Interviewer: Which surface of the target does this antibody Fv cover?

Designer: A mostly helical patch of ketohydroxyglutarate aldolase from Kocuria, with an adjoining strand and loops, where charged side chains surround small ones.

Interviewer: These are the sequences, numbered sequentially along each chain, not by an antibody scheme.

Target: MTVVVDDAHRTAMESVCTHLRAEGMHVDQVLAVLGLVTGELPAARLPAVRGVEGVAGVEEQREHRLPPPDAPVQ

Starting binder: VH: QVQLQQSGPRLVRPSQTLSLTCAISGDSISSTSSAWSWIRQSPSRGLEWLGRTFPLGSSRNKYAVSVESRITVNPDTSRNQFTLQLNSVTPEDTALYYCARQQFDNSDDIGFDYWGQGTLVTVSS VL: QSALTQPASVSGSPGQSITISCTGTSSNDISMDYVHWYQQHPDKAPKVLLYEDSKRPSGVSSRFSGSKSGNTASLTISGLQAEDQADYHCQSLDDTPHWVFGGGTKLTVL

Backbone model:
């Protein structure tokens, strides 16, 4: 799953991530230059994550994605 | 060293507003890695999370369904503290009240790692 | 009624191991959420014992371990000591999501 952060909040990525974690997102990577946050989230939490201030969109990855990487990236 | 110091009245009459304050030292209420909560404890319901506020005046305060119509949690950045207001109290609101920090270090959700000393509030006529 | 189910009490003798369970409900499935554990001695505030299912904060003994399988999290205390006599609480998220606690477990060391 990939969360897109709006332009206004790209300088506040740490705060956005704290809110995402507080809504139950398991954050894998923070791509601050791109304004993207990747990770895992139960489908029931999608409305809460979409409601986080600074979230412009949420995209689900379906292709050849494995379970969250073995490397502990968050 | 982070410390949370609570203050407020210990006896409140039914229908009045319960107001408590949590003063923070060793950390900032505006920390981008923390949320600040009120939690209460009673013999009948155990620990019960009531609500939280996030730093920088975020409108993302959240409140437990059981109290959401009566509760307000407010940050005060100038005094480095946050408050609980619980309106229209009844004897069912009698409990030991705690403030607590939830910490998100790097990639970890640490949980409620610092708690206030607790304030036993009795709601009684 | 708690969102997370814990046994009301558990007991053991010094040196033994005990396990405290924390089970979500059908409306509060914890299989995909982190579970945290708190220890609370009488007249004291709770203290983080384990976070993110099984991680220990600095200063917490390795006698405390945690695991989660499906909708049940477990706290195991090995080599029981008298000072382990306390209340233990699990914490996670409900469906809304809001932070919720289990009903608590009183551990008695005999």
């Amino acid at each position: 799953m990939t969360v897109v952060v709006d332009d206004a909040h790209r300088t506040a990525m740490e705060s956005v991530c704290t809110h995402l974690r507080a809504e139950g997102m398991h954050v894998d990577q923070v791509l601050a230059v791109l304004g993207l946050v990747t990770g895992e989230l139960p489908a029931a939490r999608l409305p809460a994550v979409r409601g986080v201030e600074g979230v412009a969109g949420v995209e689900e990855q379906r292709e050849h994605r494995l379970p969250p990487p073995d490397a502990p990236v968050q | 060293q982070v410390q949370l110091q609570q203050s407020g009245p210990r006896l409140v009459r039914p229908s009045q507003t319960l107001s408590l304050t949590c003063a923070i030292s060793g950390d900032s209420i505006s920390s981008t890695s923390s949320a600040w909560s009120w939690i209460r404890q009673s013999p009948s319901r155990g620990l019960e999370w009531l609500g939280r506020t996030f730093p920088l005046g975020s409108s993302r305060n959240k409140y437990a369904v059981s109290v959401e119509s009566r509760i307000t949690v407010n940050p005060d950045t100038s005094r480095n503290q946050f408050t609980l207001q619980l309106n229209s109290v009844t004897p069912e609101d009698t409990a030991l009240y705690y403030c607590a920090r939830q910490q998100f270090d790097n990639s970890d959700d640490i949980g409620f790692d610092y708690w206030g000393q607790g304030t036993l509030v009795t709601v009684s006529s | 009624q708690s969102a997370l189910t814990q046994p009301a009490s558990v007991s053991g003798s010094p040196g033994q191991s005990i396990t405290i369970s924390c089970t979500g409900t059908s409306s509060n499935d914890i299989s995909m959420d982190y579970v945290h554990w708190y220890q609370q001695h009488p007249d004291k505030a709770p203290k983080v014992l384990l976070y993110e299912d099984s991680k220990r904060p600095s200063g917490v003994s390795s006698r405390f371990s945690g695991s989660k399988s499906g909708n049940t999290a477990s706290l195991t205390i090995s080599g029981l000591q008298a000072e382990d006599q306390a209340d233990y609480h699990c914490q996670s998220l409900d469906d809304t999501p809001h932070w919720v606690f289990g009903g608590g477990t009183k551990l008695t060391v005999l």

What kind of evidence do we have?

Designer: All structures and binding outcomes here are computed predictions, not measurements. Each step is compared with the parent sequence, the best design so far. Binder residues carry VH or VL, and the others are the target's.

Interviewer: Does the VH F54Q variant show enhanced affinity over the parent sequence?

Designer: No, predicted affinity is comparable, so the parent stays. This CDR-H2 phenylalanine lies across T18, H19 and A22, whereas glutamine reaches only H19. New contacts from VH L56 to S15 and H19, and from VH K62 to E23, may compensate.

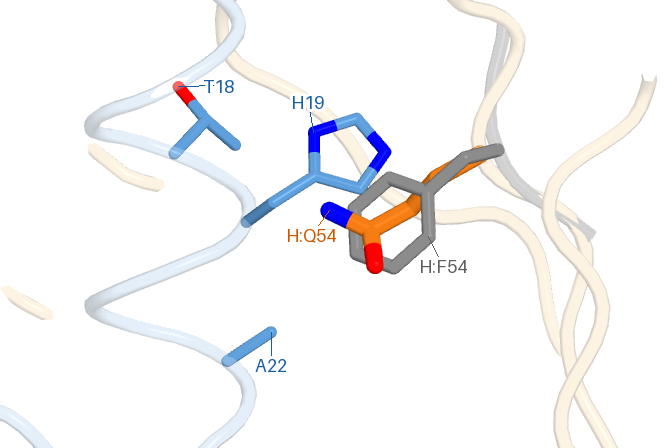
VH F54Q beside target T18, H19 and A22, with the old side chain gray, the new one orange and target residues blue. Dashes in these pictures mark polar contacts in a single prediction; a bond that most other predictions lack is treated as absent in the text.

Interviewer: Which better describes VH F54H/VL D95N, a stronger binder or a weaker one?

Designer: A far weaker one, by prediction. Histidine makes the ring against the helix more polar, and asparagine removes a CDR-L3 charge that grazes R45. Either could matter, but the variant cannot be placed reliably on the target.

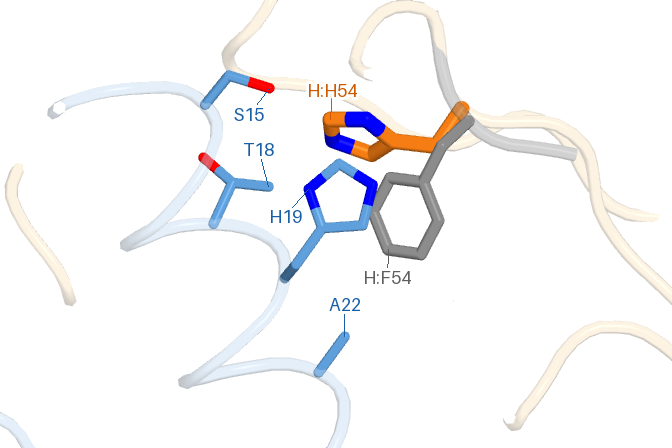
VH F54H, laid onto the parent's pose, near target S15, T18, H19 and A22.

Interviewer: Would VH R60K/VL W99E make binding worse or better?

Designer: Better, as modelled, and this becomes the parent sequence. Neither residue at VH 60 holds a steady contact. In CDR-L3, tryptophan rests against A22, while glutamate only brushes it. Hydrogen bonds appear from VH S58 to E53 and VH S59 to H19, so the gain may be indirect, and neither substitution can be credited alone.

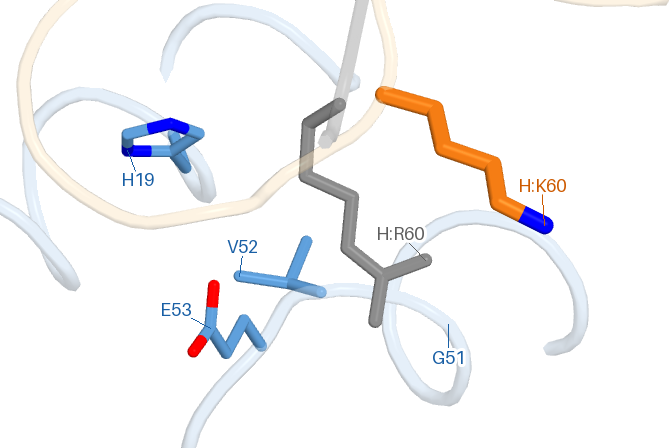
VH R60K near target H19, G51, V52 and E53.

Interviewer: Would swapping the parent for VH S107T/VL L93R improve our hit?

Designer: No, it is a large predicted setback. VH S107 in CDR-H3 skims R21, and VL L93 in CDR-L3 lightly touches A22, E23, G24 and R45. A long, positive arginine might crowd that space or repel R45, but there is no dependable pose to confirm it or to clear the threonine.

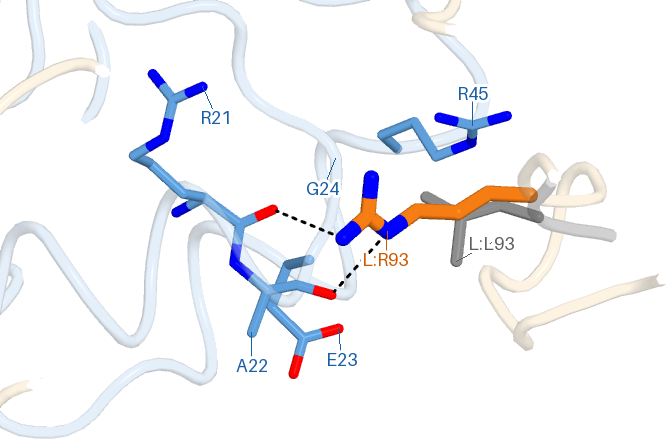
VL L93R near target R21, A22, E23, G24 and R45.

Interviewer: Does VH D105S compromise binding?

Designer: No, it is predicted to match the parent, which is kept. Neither aspartate nor serine at this CDR-H3 position steadily engages the target, so the charge appears dispensable.

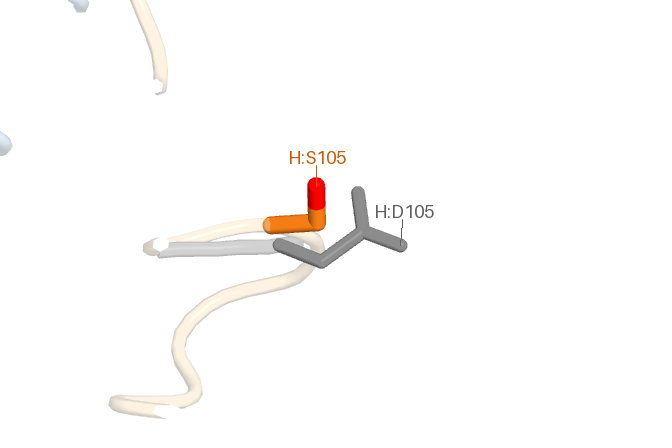
VH D105S, with no target residue close enough to draw.

Interviewer: Does VH R52W/VL E99L show enhanced affinity?

Designer: No, computed affinity is greatly diminished, and the binding position becomes uncertain. VH R52 in CDR-H2 forms a salt bridge with E23, which bulky, neutral tryptophan cannot do. That is a plausible cause, although the leucine near A22 may contribute.

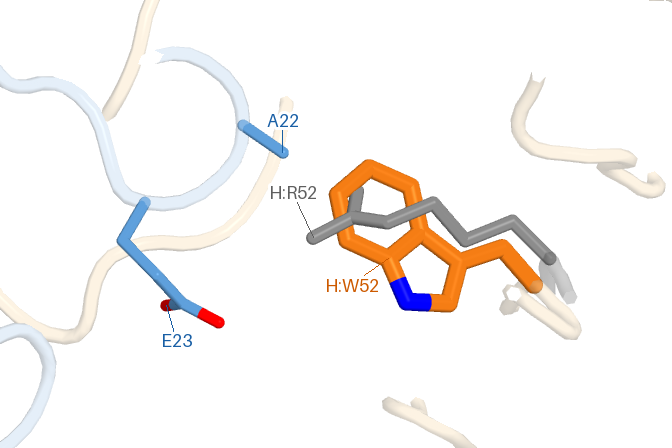
VH R52W near target A22 and E23.

Interviewer: Is VH F54N/VL P97H a stronger binder or a weaker one?

Designer: Much weaker, the prediction says, with no trustworthy pose. Two nonpolar surfaces go together: the phenylalanine over T18, H19 and A22, and the CDR-L3 proline nestled against E23, R45 and A48. Proline may also shape its loop by restricting the backbone. The effects cannot be separated.

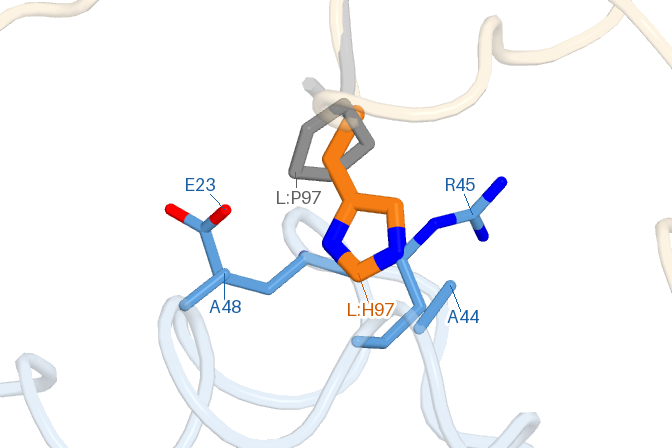
VL P97H, laid onto the parent's pose, near target E23, A44, R45 and A48.

Interviewer: Would VH F54T alone make binding worse or better?

Designer: Worse, as computed. Threonine touches and hydrogen-bonds to H19 but gives up T18 and A22, and VH S59 loses its bond to H19. Glutamate's neutral relative glutamine also gives up those two in an earlier parent without penalty, so the difference may lie in whether neighbours compensate.

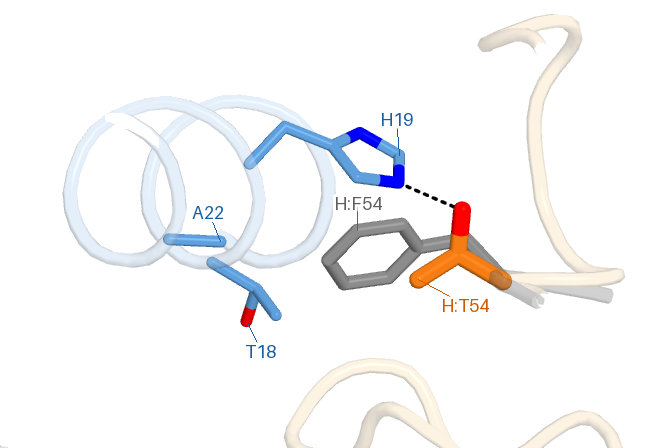
VH F54T near target T18, H19 and A22.

Interviewer: Would moving to VH K60Q/VH F104Y improve our hit?

Designer: Yes, a predicted improvement, and both are carried forward. Unlike lysine, glutamine settles against H19 and E53 and hydrogen-bonds to the E53 backbone, while the bonds from VH S58 and VH S59 disappear. Tyrosine in CDR-H3 keeps phenylalanine's contacts with T18, R21 and A22. The visible gain is at the glutamine, but this step isolates neither substitution.

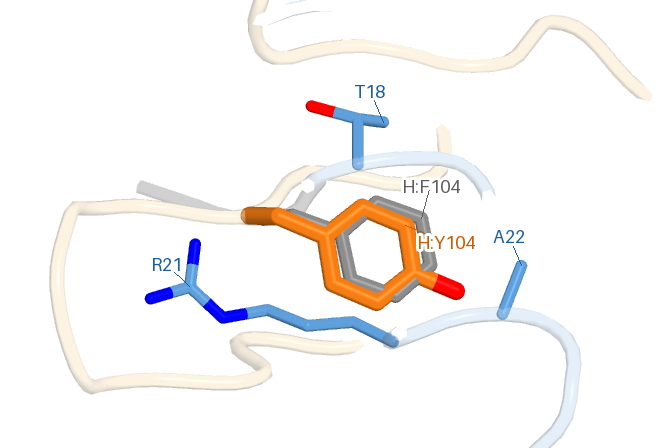
VH F104Y near target T18, R21 and A22.

Interviewer: Does VH D105S compromise binding in this new parent sequence?

Designer: No, modelled binding matches it. Again neither side chain has a lasting target contact, and aspartate stays.

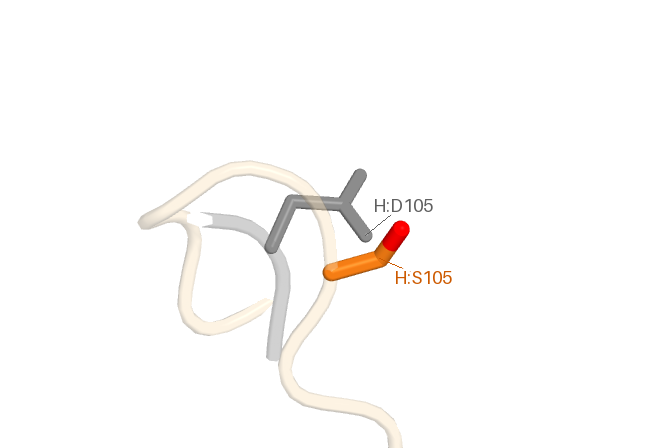
VH D105S, with no target residue within drawing range.

Interviewer: Does VH L56V show enhanced affinity?

Designer: No, expected affinity is comparable, so leucine stays. It leans on S15 and V16 from CDR-H2, whereas the shorter valine makes a backbone hydrogen bond to H19. VH Q60 also lets go of E53. The gains and losses seem to balance.

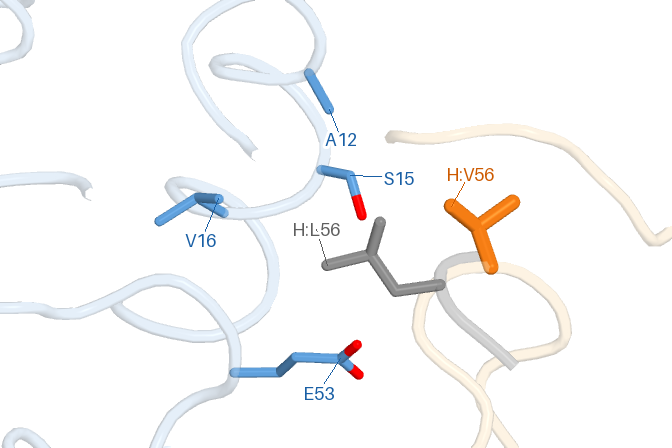
VH L56V near target A12, S15, V16 and E53.

Interviewer: Which describes VH T32H/VH Q60R, stronger or weaker?

Designer: Weaker, by prediction. Histidine in CDR-H1 keeps the E14 contact and the backbone bond to T18, and adds S15. Arginine loses glutamine's hold on H19 and E53. That suggests VH 60 as the cause, without excluding the histidine.

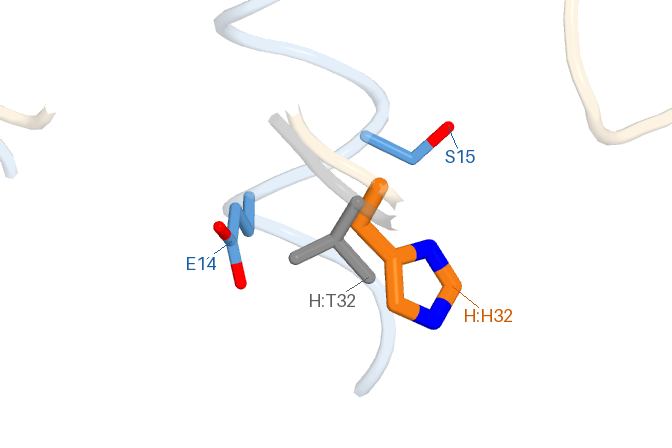
VH T32H near target E14 and S15.

Interviewer: Would VH Q60K/VL Y34L make binding worse or better?

Designer: Far worse, as modelled. Lysine, like arginine, fails to engage H19 and E53. Leucine in CDR-L1 still meets H26, though perhaps less snugly than a flat aromatic ring. The contacts alone do not explain so large a drop.

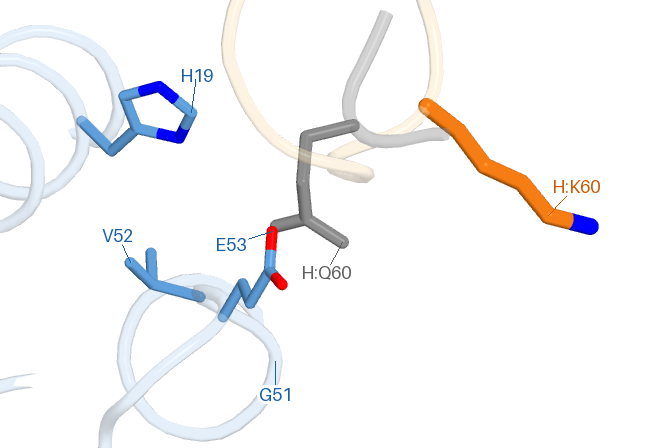
VH Q60K near target H19, G51, V52 and E53.

Interviewer: Would swapping the parent for VH G57S improve our hit?

Designer: Yes, it is a computed improvement and the new parent sequence. Glycine has no steady contact, serine only grazes H19 and E53, and VH Q60 loses its E53 contacts, so the contacts offer no clear explanation. Serine might make CDR-H2 less flexible.

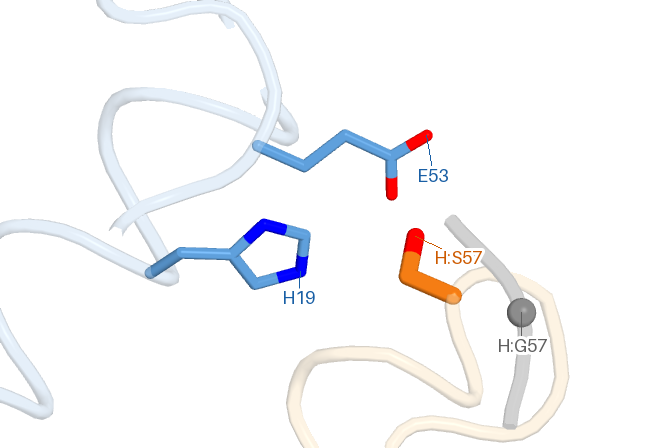
VH G57S near target H19 and E53.

Interviewer: Does VH S59T/VL D33E compromise binding?

Designer: Yes, severely, in the prediction. In the parent, VH S59 hydrogen-bonds to E53 and VL D33 in CDR-L1 forms a salt bridge with R45. In the variant the binder shifts, threonine lies against V4, and glutamate finds no steady partner. Each substitution adds just one carbon, so one or both sites may depend on exact geometry.

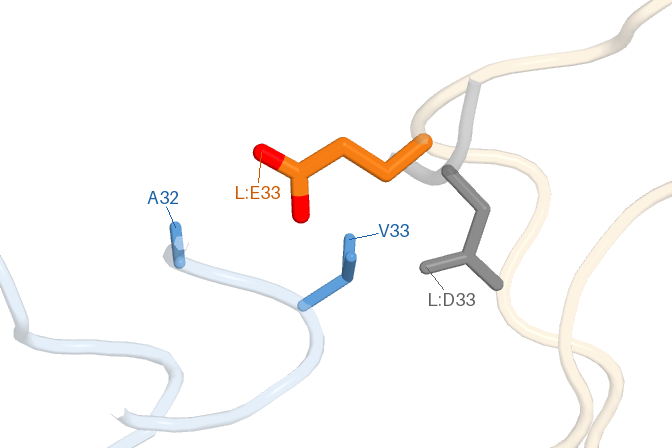
VL D33E, with the parent laid onto the new pose, near target A32 and V33.

Interviewer: Does VH T32S/VL M32D show enhanced affinity?

Designer: No, predicted affinity is diminished. Serine keeps the backbone bond to T18, touches E14 and S15, and hydrogen-bonds to E14. Aspartate in CDR-L1 keeps methionine's P42 contact and adds a backbone bond to H26. These extra contacts do not explain the loss, though placing a charge against nonpolar proline may be costly.

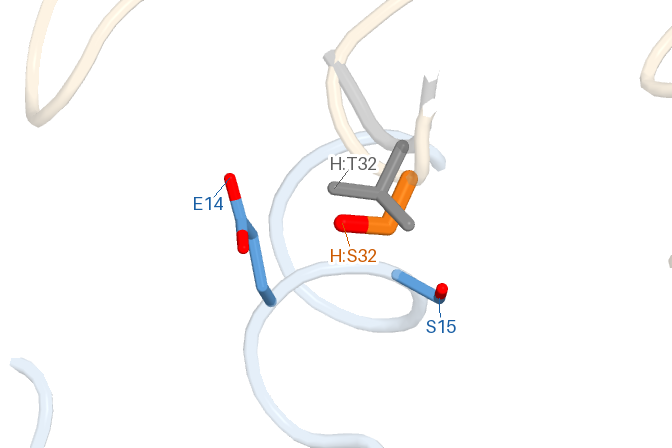
VH T32S near target E14 and S15.

Interviewer: Which design is best overall?

Designer: The one carrying VH G57S/VH R60Q/VH F104Y/VL W99E. It is predicted to bind far better than the start, with a confidently modelled interface.

Its sequence: VH: QVQLQQSGPRLVRPSQTLSLTCAISGDSISSTSSAWSWIRQSPSRGLEWLGRTFPLSSSQNKYAVSVESRITVNPDTSRNQFTLQLNSVTPEDTALYYCARQQYDNSDDIGFDYWGQGTLVTVSS VL: QSALTQPASVSGSPGQSITISCTGTSSNDISMDYVHWYQQHPDKAPKVLLYEDSKRPSGVSSRFSGSKSGNTASLTISGLQAEDQADYHCQSLDDTPHEVFGGGTKLTVL

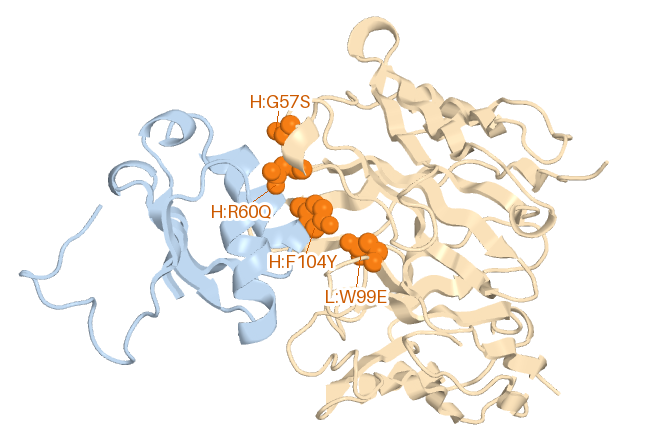
The final complex, with the target pale blue, the binder pale orange and side chains that differ from the start as orange spheres.

Interviewer: So what does this target want from a binder?

Designer: The predictions favor aromatic rings at VH 54 and VH 104 over the helix from T18 to A22, although glutamine is tolerated at VH 54 in the starting design. Around them they favor matched charges, with VH R52 and VH K62 facing E23 and VL D33 facing R45. The best design also keeps VL P97 against E23, R45 and A48, VL Y34 on H26 and VL M32 on P42, with backbone bonds from VH T32, VH N106 and VL D94. Near H19, V52 and E53, neutral polar residues fare best: serines at VH 57 and VH 59, and glutamine at VH 60.

They disfavor threonine at VH 54, and variants that restore a positive charge at VH 60, disturb the salt bridges, put arginine at VL 93 or replace those VL packing residues. Most of these warnings rest on paired substitutions, so the blame on any one position remains an inference.